User: The target is the formate dehydrogenase accessory sulfurtransferase FdhD from Burkholderiales: MDSLAYFGEERACDVEERPAPPAQVFEAAALQRAMLDMAARQQLHGLTGAVHAAGWADSDGKLLCVREDVGRHNALDKLVGALARASIPRDGFAVVTSRASYEMVLKAARAGSPLLAAISAPTALAIQMADAAGLTLAGFVRGGKHVVYSGPQRLQCRGQV

The starting nanobody, numbered sequentially: QVQLVESGGGLVQAGGTLKLSCAASGSISSIAVMAWYRQAPGKQRELVASILSAGVTIYADSVKGRFTISKDNAENTLYLRMNSLKPEDTAVYYCKAFRILDGEAYHYWGQGTQVTVSS

Modelled complex:
């Protein structure tokens, strides 16, 4: 068992970032950029608090696709469907504005995502699923900070690992 | 409730090929993930490859492109085909199943099979 799944490590990253390494290792700043962009899009469209969003970001954290739904699992299902229909590169990662459940971890993996970034804490079962599947799971992605629950090798901070 | 039995390990020269098998039996219908792990002497057990119930595969970077995980659902058997073997692949290889039933997680391990790659 990956003990990091239960104790998570909070990190803050420097804004002076080098270009991201190849797609299998992501910069923590990319997660922050994607989450901020997604939140800003929801605020501009008046869809706050009552609607969940799921997004696909490239390795730099640029959102390429966003879907929304009142149900968090449905938002992610919509995203997976959109990615299947579009020729969007799959070397990015999934971002959600909700708590990650084990089903959401599984759906992110089905979308080809090596990493799932969530704004809040995942469930205990989500952490165990991510660990068992070898998926990187990050929570509390906001305000320049995050907590890594599994797969720390796919996520790095500048000057920290 | 889930039993996992590995086979196919052995001694092989560098550059060689092996195929590991893991026969699963018991209460297998709710298995969400099956995986191969390995543990070299003096090292922590590490994930090698996993396959999810929907058929999605995930590989450790050190084996990507050389190893292939697959599952025969009719025989309930997990496979790991290992090509281009290196001395660094020497380890005991373990089969793992992760099962979710009624919101509870269950972890099952096989006893392991030794793989030794000589230079």
């Amino acid at each position: 068992m990956d003990s990091l799944a239960y104790f998570g490590e909070e990190r803050a990253c420097d804004v002076e970032e080098r270009p991201a390494p190849p797609a299998q290792v992501f910069e923590a700043a990319a997660l922050q950029r994607a989450m901020l962009d997604m939140a800003a899009r929801q605020q501009l469209h008046g869809l706050t608090g009552a609607v969940h969003a799921a997004g696909w970001a490239d390795s730099d954290g640029k959102l390429l696709c966003v879907r929304e739904d009142v149900g968090r699992h449905n938002a992610l299902d919509k995203l997976v469907g959109a990615l299947a229909r579009a020729s969007i590169p799959r070397d990015g990662f999934a971002v959600v504005t909700s708590r990650a459940s084990y089903e959401m971890v599984l759906k992110a993996a089905r979308a080809g995502s090596p990493l799932l970034a969530a704004i809040s804490a995942p469930t205990a079962l989500a952490i165990q699923m991510a660990d068992a599947a070898g998926l990187t799971l990050a929570g509390f992605v906001r305000g320049g900070k995050h907590v890594v629950y599994s797969g720390p090798q796919r996520l790095q901070c500048r000057g920290q690992v | 409730q889930v039993q996992l039995v590995e086979s196919g390990g052995g001694l092989v020269q560098a550059g060689g090929t092996l195929k590991l098998s893991c026969a699963a039996s018991g209460s297998i219908s709710s298995i969400a993930v099956m995986a191969w792990y390995r543990q070299a002497p003096g090292k922590q057990r590490e994930l090698v490859a996993s396959i999810l119930s929907a058929g999605v595969t995930i590989y450790a970077d050190s084996v990507k492109g050389r190893f292939t995980i697959s599952k025969d659902n009719a025989e309930n058997t997990l496979y790991l085909r290992m090509n281009s073997l290196k001395p660094e692949d020497t380890a005991v290889y373990y089969c793992k199943a992760f099962r979710i039933l009624d919101g509870e997680a269950y972890h099952y391990w096989g006893q392991g099979t030794q793989v030794t790659v000589s230079s």

Expert: All structures and outcomes here are computed predictions, with no laboratory measurement behind them.

User: In CDR2, the binder's Ser50 rests against target Ala133 and hydrogen-bonds to its backbone. Going by the predictions, would I regret ordering p.Ser50Gln?

Expert: Probably; predicted binding gets far worse, and no reliable pose emerges. Glutamine may be too long for a spot so close to the target's backbone.

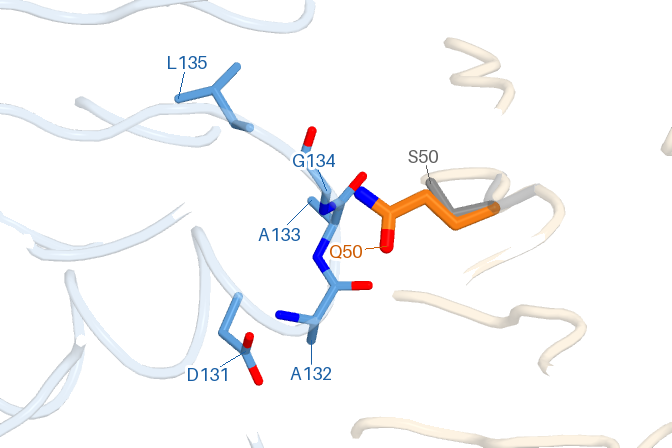
The p.Ser50Gln replacement near target Ala132, Ala133 and Gly134, with the old side chain gray, the new one orange and target residues blue. Dashes in these pictures mark polar contacts in a single prediction; the text goes by what most predictions agree on, which may be fewer bonds.

User: Val33 in CDR1 contacts target Ala132 and Ala133, while Leu52 in CDR2 contacts target Leu106 and Ala133. Would p.Val33Ile with p.Leu52Ala be a predicted upgrade?

Expert: No, a large downgrade, with no dependable placement on the target. Isoleucine may crowd the alanines, or the shorter Ala52 may leave a hydrophobic gap.

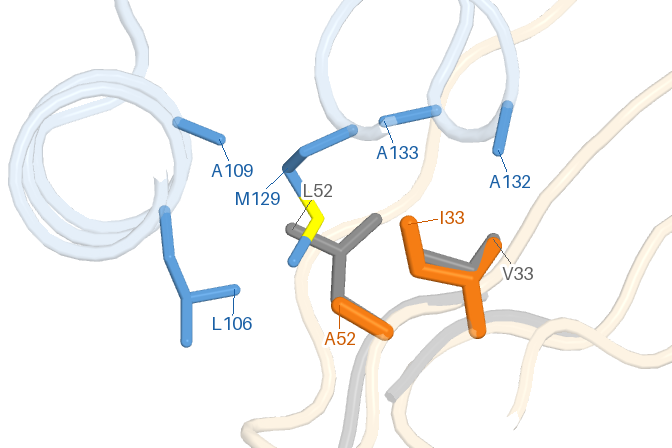
The p.Val33Ile and p.Leu52Ala replacements near target Leu106, Ala132 and Ala133.

User: The binder's Ala35 grazes target Ala132, and Ile100 in CDR3 lies against target Tyr102 and Leu125. Are p.Ala35Pro and p.Ile100Met predicted to reinforce the interaction?

Expert: No, they likely undermine it badly, and the pose is uncertain. Proline could disrupt a nanobody strand, and flexible methionine could fit less snugly.

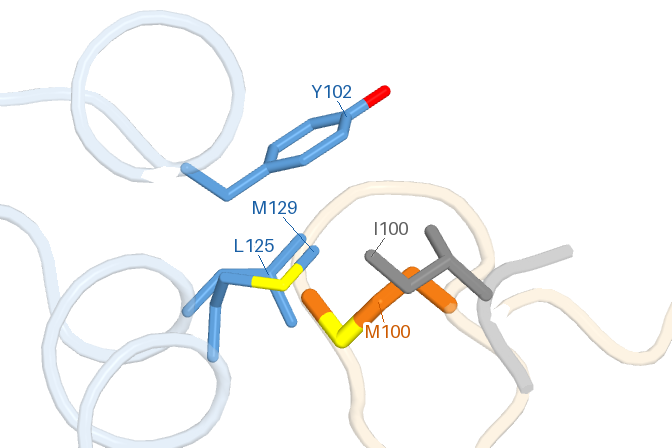
The p.Ile100Met replacement near target Tyr102 and Leu125.

User: Gly103 in CDR3 just brushes target Leu125. In the model, does p.Gly103Glu tighten or loosen the complex?

Expert: It tightens the modelled complex, making this the best design so far. The pose shifts, and binder Ile58 gains contact with target Leu135. The new glutamate sits near the target's own Glu103, which should repel it, so its contacts don't explain the gain.

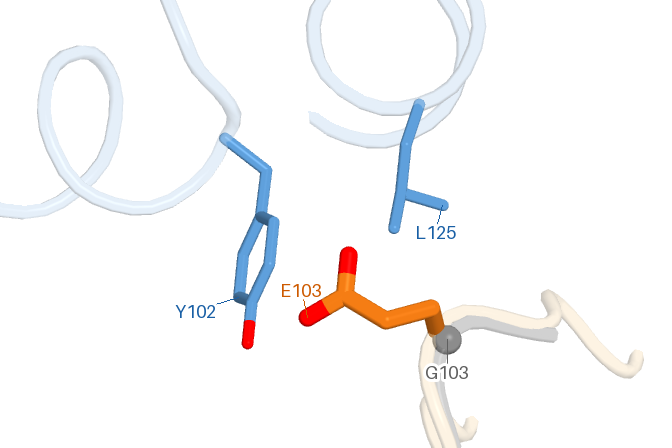
The p.Gly103Glu replacement near target Tyr102 and Leu125.

User: Ala32 in CDR1 skims target Met129, and Ser53 in CDR2 skims target Leu4. Is the variant with p.Ala32Leu and p.Ser53Asp predicted to bind more strongly or weakly than the best design so far?

Expert: More strongly in the prediction, so both replacements carry forward. Asp53 forms a salt bridge with target Arg110, while Leu32 lightly touches target Leu106 and Met129. Binder Leu52 trades target Ala133 for Ala109, binder Ala105 meets target Gln128, and the Leu135 contact goes. Charge pairing is a plausible reason, though neither replacement is tested alone.

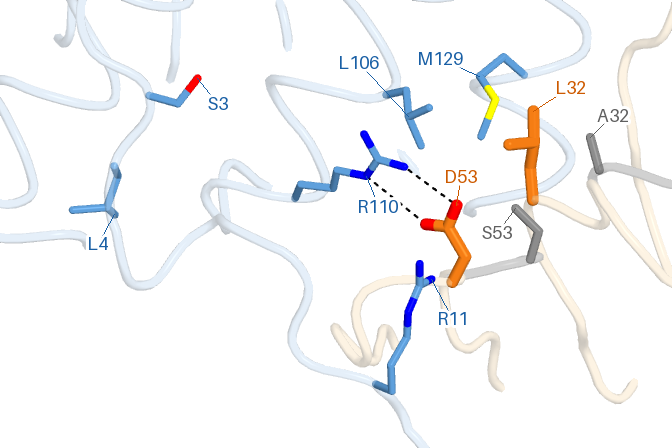
The p.Ser53Asp and p.Ala32Leu replacements near target Leu106, Arg110 and Met129.

User: The binder's Tyr59 grazes target Arg154, and Ile100 still meets target Tyr102 and Leu125. Do p.Tyr59Ala and p.Ile100Ser impair predicted binding?

Expert: Yes, predicted binding is severely impaired, and the model finds no convincing pose. Small, polar serine probably covers that hydrophobic patch poorly, though losing the tyrosine may matter too.

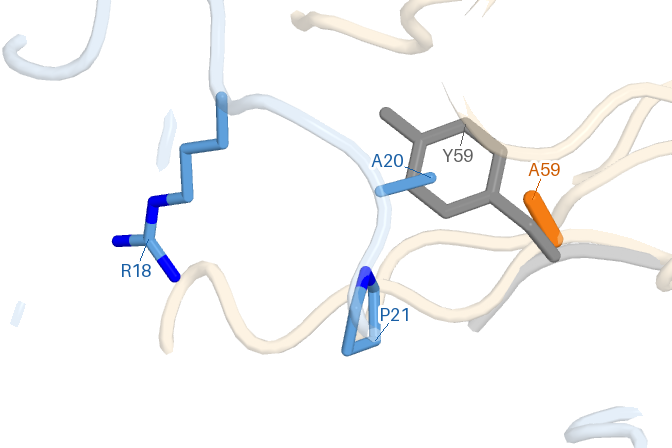
The p.Tyr59Ala replacement near target Arg18, Ala20 and Pro21.

User: Phe98 in CDR3 lies across target Gln128, Met129 and Ala132. Do the predictions say I'd regret ordering p.Phe98Asn with p.Tyr59Trp, at that slight contact with target Arg154?

Expert: Probably; expected binding is much worse, without a trustworthy pose. Asparagine likely cannot replace the ring's broad nonpolar surface, but the bulky tryptophan could also contribute.

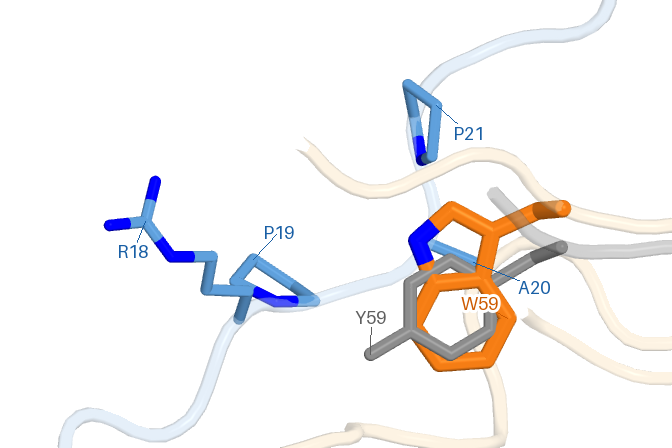
The p.Tyr59Trp replacement near target Arg18, Pro19, Ala20 and Pro21.

User: Ile58 in CDR2 now sits against target Ala133 and Gly134. Suppose someone swaps in p.Ile58Met. Is that a predicted upgrade?

Expert: No, more of a wash, and it isn't kept. Methionine brushes both residues, plus target Ser113, Pro114 and Arg154. Binder Leu52 moves from target Leu106 to Ala133, which loses its packing with binder Ser50. Wider but lighter contact seems an even trade.

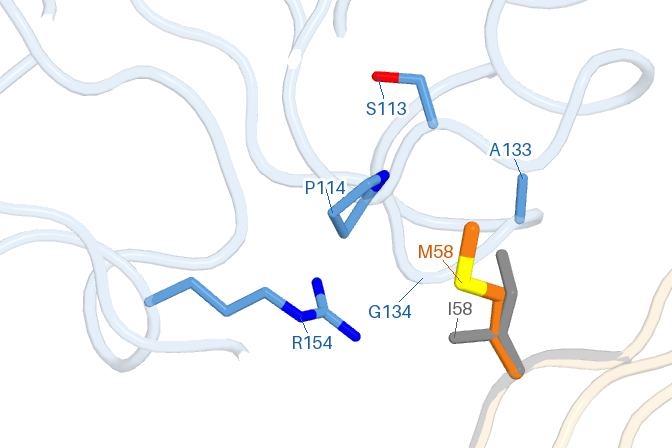
The p.Ile58Met replacement near target Pro114, Ala133, Gly134 and Arg154.

User: In CDR3, Ile100 covers target Tyr102 and Leu125, and Glu104 grazes that same leucine. Do p.Ile100Leu and p.Glu104Asn reinforce the modelled interaction?

Expert: No, it is likely undermined, and greatly. Leu100 keeps both partners, while Asn104 has no steady one. The pose shifts, separating binder Leu52 from target Leu106 and binder Ala54 from target Arg110. Isoleucine's shape or the lost charge might help position the binder.

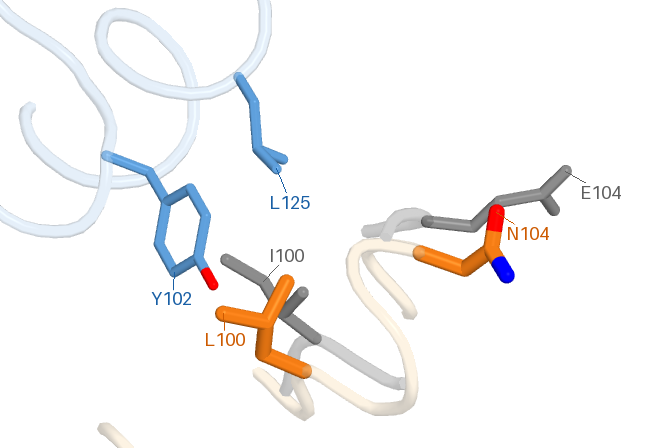
The p.Ile100Leu and p.Glu104Asn replacements near target Tyr102 and Leu125.

User: Binder Leu52 touches target Leu106, Ala109 and Arg110, and binder Asp53 pairs with that arginine. Do p.Leu52Ser and p.Asp53Arg tighten or loosen the computed complex?

Expert: They loosen the computed complex drastically, leaving its arrangement in doubt. Serine offers little hydrophobic surface, and arginine would put a positive charge opposite another; either could be responsible.

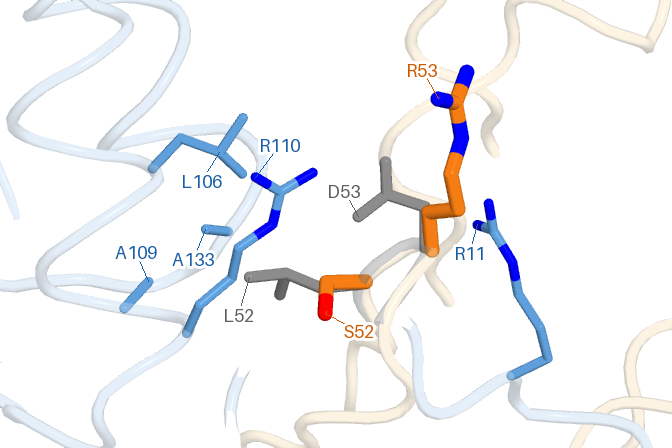
The p.Leu52Ser and p.Asp53Arg replacements near target Leu106, Ala109 and Arg110.

User: In CDR2, Ala54 leans on target Arg110, and Ile58 on target Ala133 and Gly134. With p.Ala54Asn and p.Ile58Met, is predicted binding stronger or weaker?

Expert: Predicted binding is stronger, and this becomes the best design so far. Asn54 stays against target Arg110 and adds a hydrogen bond to its backbone, while Met58 skims target Ala133, Gly134 and Arg154. Binder Leu32 settles against target Leu106, and binder Leu52 and Ser50 change contacts as with methionine alone. Since that replacement was neutral by itself, the asparagine probably supplies the gain.

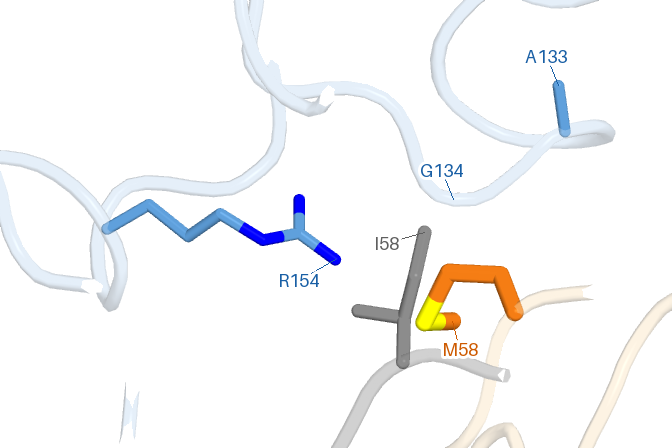
The p.Ile58Met replacement near target Ala133, Gly134 and Arg154.

User: Back at binder Phe98, over target Gln128, Met129 and Ala132, does p.Phe98Tyr impair modelled binding?

Expert: Yes, modelled binding is heavily impaired. Tyrosine keeps all three contacts and even hydrogen-bonds to the backbone of target Met129, but the pose shifts and binder Ala105 leaves target Gln128. The site may accommodate a hydroxyl only by displacing the loop.

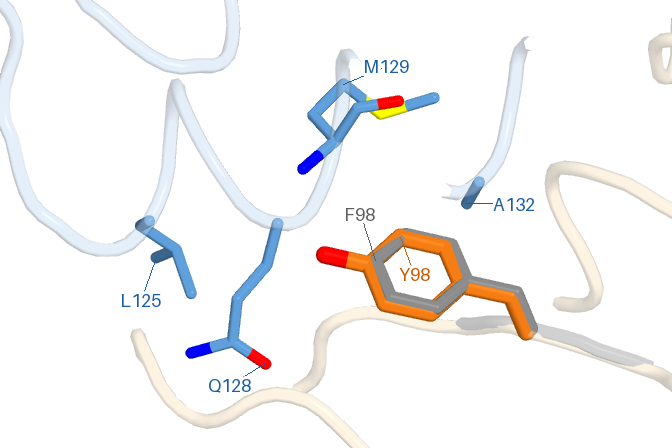
The p.Phe98Tyr replacement near target Gln128, Met129 and Ala132.

User: Ala105 in CDR3 rests on target Gln128. On predicted binding, is p.Ala105Gly an order I'd regret?

Expert: Not really; predicted binding is about unchanged, and alanine stays. Glycine makes only glancing contact with target Leu125 and Gln128, suggesting that the methyl group contributes little.

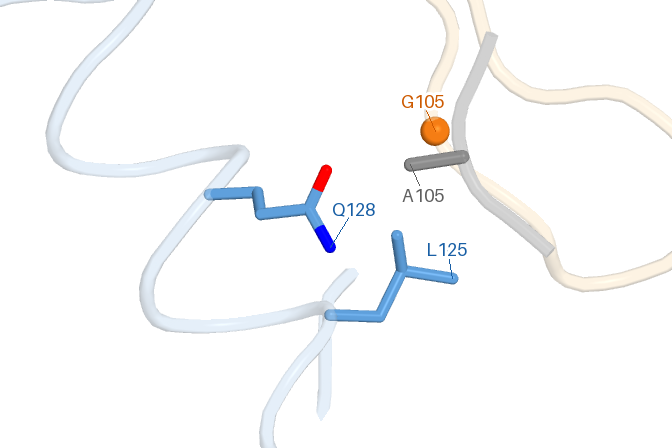
The p.Ala105Gly replacement near target Leu125 and Gln128.

User: Binder Asp53 salt-bridges target Arg110, and binder Met58 brushes target Ala133, Gly134 and Arg154. Would p.Asp53Asn with p.Met58Ile be an upgrade in the model?

Expert: No, a predicted downgrade. Ile58 sits closer against target Ala133 and Gly134, but Asn53 offers the arginine only a hydrogen bond. Binder Asn54 also loses its backbone bond, and binder Leu52 leaves target Ala133. Since isoleucine and methionine were comparable earlier, the missing charge is the likelier cause.

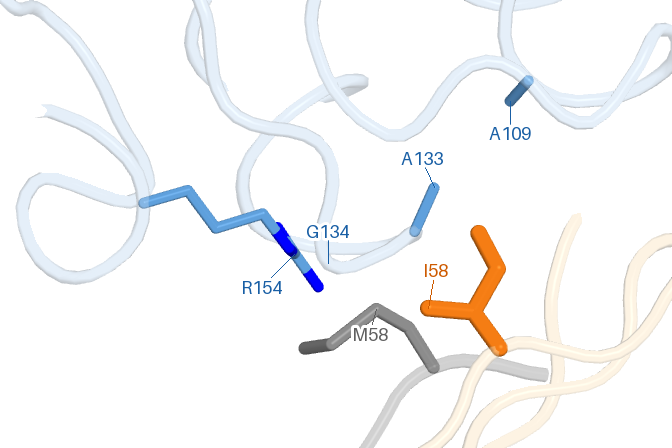
The p.Met58Ile replacement near target Ala133, Gly134 and Arg154.

User: Binder Val33 meets target Ala132 and Ala133, and binder Phe98 spans target Gln128, Met129 and Ala132. Are p.Val33Thr and p.Phe98Met expected to reinforce the interaction?

Expert: No, they likely undermine it. Thr33 loses target Ala133, and Met98 loses target Gln128. Both probably cover this helix less well, and their effects cannot be separated.

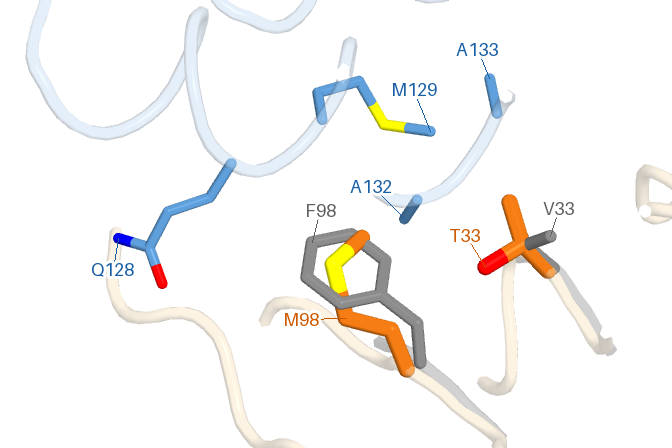
The p.Phe98Met and p.Val33Thr replacements near target Gln128, Met129, Ala132 and Ala133.

User: Val56 in CDR2 lies against target Arg110. Does p.Val56Thr, together with p.Phe98Tyr over target Gln128, Met129 and Ala132, tighten or loosen the modelled complex?

Expert: The modelled complex loosens greatly. Thr56 keeps its contact and adds a hydrogen bond to the arginine's backbone. Tyr98 retains its three partners, but binder Ala105 again parts from target Gln128. Tyrosine alone caused a large drop, so threonine need not be at fault.

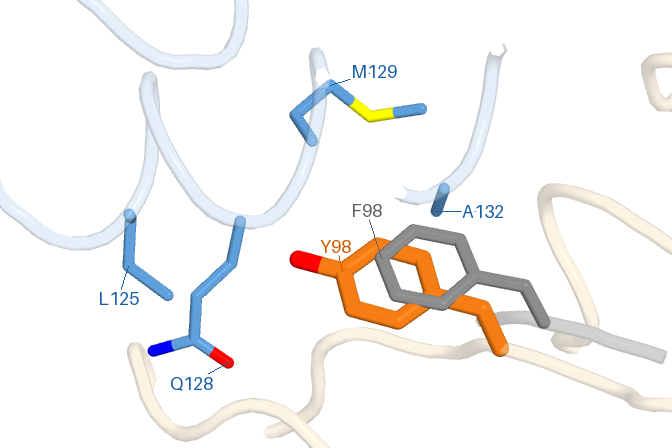
The p.Phe98Tyr replacement near target Leu125, Gln128, Met129 and Ala132.

User: In CDR3, Glu103 sits near the target's Glu103, and His107 hydrogen-bonds to target Gln128. Is the variant with p.Glu103Tyr and p.His107Asn predicted to be stronger or weaker than the best design so far?

Expert: Neither; it is predicted to be about on par and isn't adopted. Tyr103 lies against target Tyr102 and Leu125 and hydrogen-bonds to target Glu103, while Asn107 makes no lasting contact. A gain and a loss may cancel.

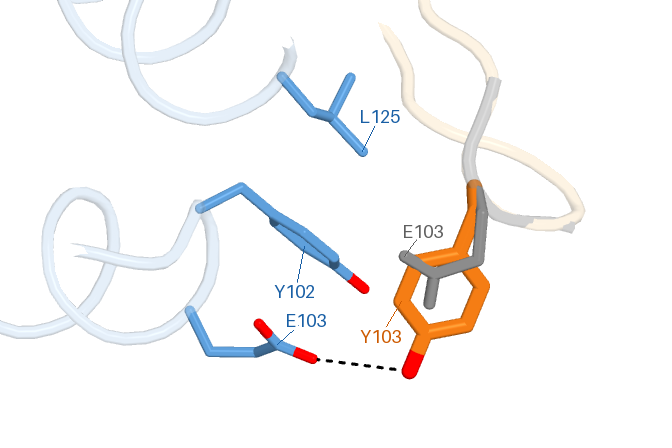
The p.Glu103Tyr replacement near target Tyr102, Glu103 and Leu125.

User: Take p.Glu103Tyr, beside the target's glutamate, with p.Phe98Pro, where the ring covers target Gln128, Met129 and Ala132. Is predicted binding impaired?

Expert: Yes, predicted binding is sharply impaired. Pro98 reaches only target Ala132, and Tyr103 merely grazes target Met1, Asp2 and Leu125. Binder Val33 and Ile100 gain target Met129, and binder Ser50 rests on target Ala133 again, without making up the loss. Proline is the likelier cause, since it removes the aromatic ring and constrains the backbone.

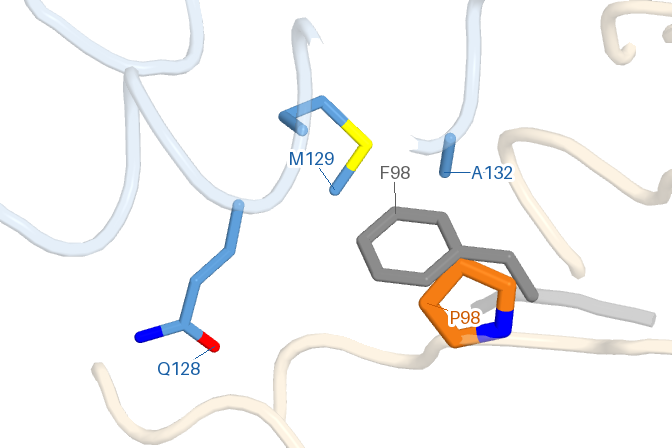
The p.Phe98Pro replacement near target Gln128, Met129 and Ala132.

User: Which design is best overall?

Expert: The one carrying p.Ala32Leu, p.Ser53Asp, p.Ala54Asn, p.Ile58Met and p.Gly103Glu. It has a confidently modelled interface and is predicted to bind far better than the starting design: QVQLVESGGGLVQAGGTLKLSCAASGSISSILVMAWYRQAPGKQRELVASILDNGVTMYADSVKGRFTISKDNAENTLYLRMNSLKPEDTAVYYCKAFRILDEEAYHYWGQGTQVTVSS

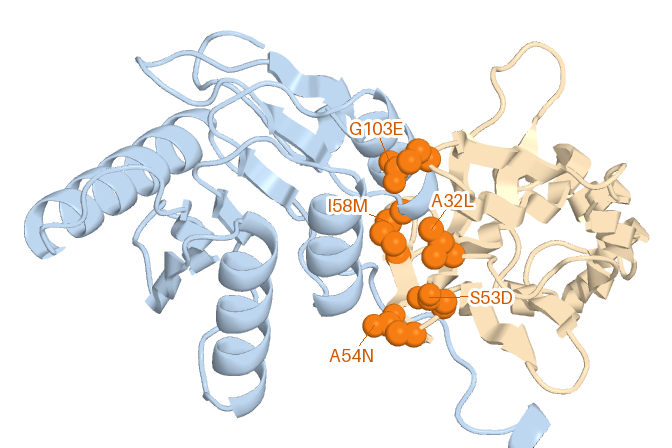
The whole final complex, with the target pale blue, the binder pale orange and side chains that differ from the start as orange spheres.

User: What does this target want from a binder?

Expert: The predictions favor nonpolar cover for its helices and polar partners for its Arg110. On the binder, that means Phe98 over target Gln128, Met129 and Ala132, Ile100 against target Tyr102 and Leu125, and Val33 and Leu52 around target Ala133. Small Ser50 bonds to that alanine's backbone, acidic Asp53 pairs with the arginine, and Asn54 bonds to the arginine's backbone. Binder positions 58 and 105 tolerate modest changes, and glutamate is favored over glycine at 103 for unclear reasons.

The predictions disfavor glutamine at binder position 50 and tyrosine at 98, even when it adds a hydrogen bond. They also argue against removing the negative charge at 53 or replacing Val33, Leu52 or Ile100, though that evidence comes only from paired replacements.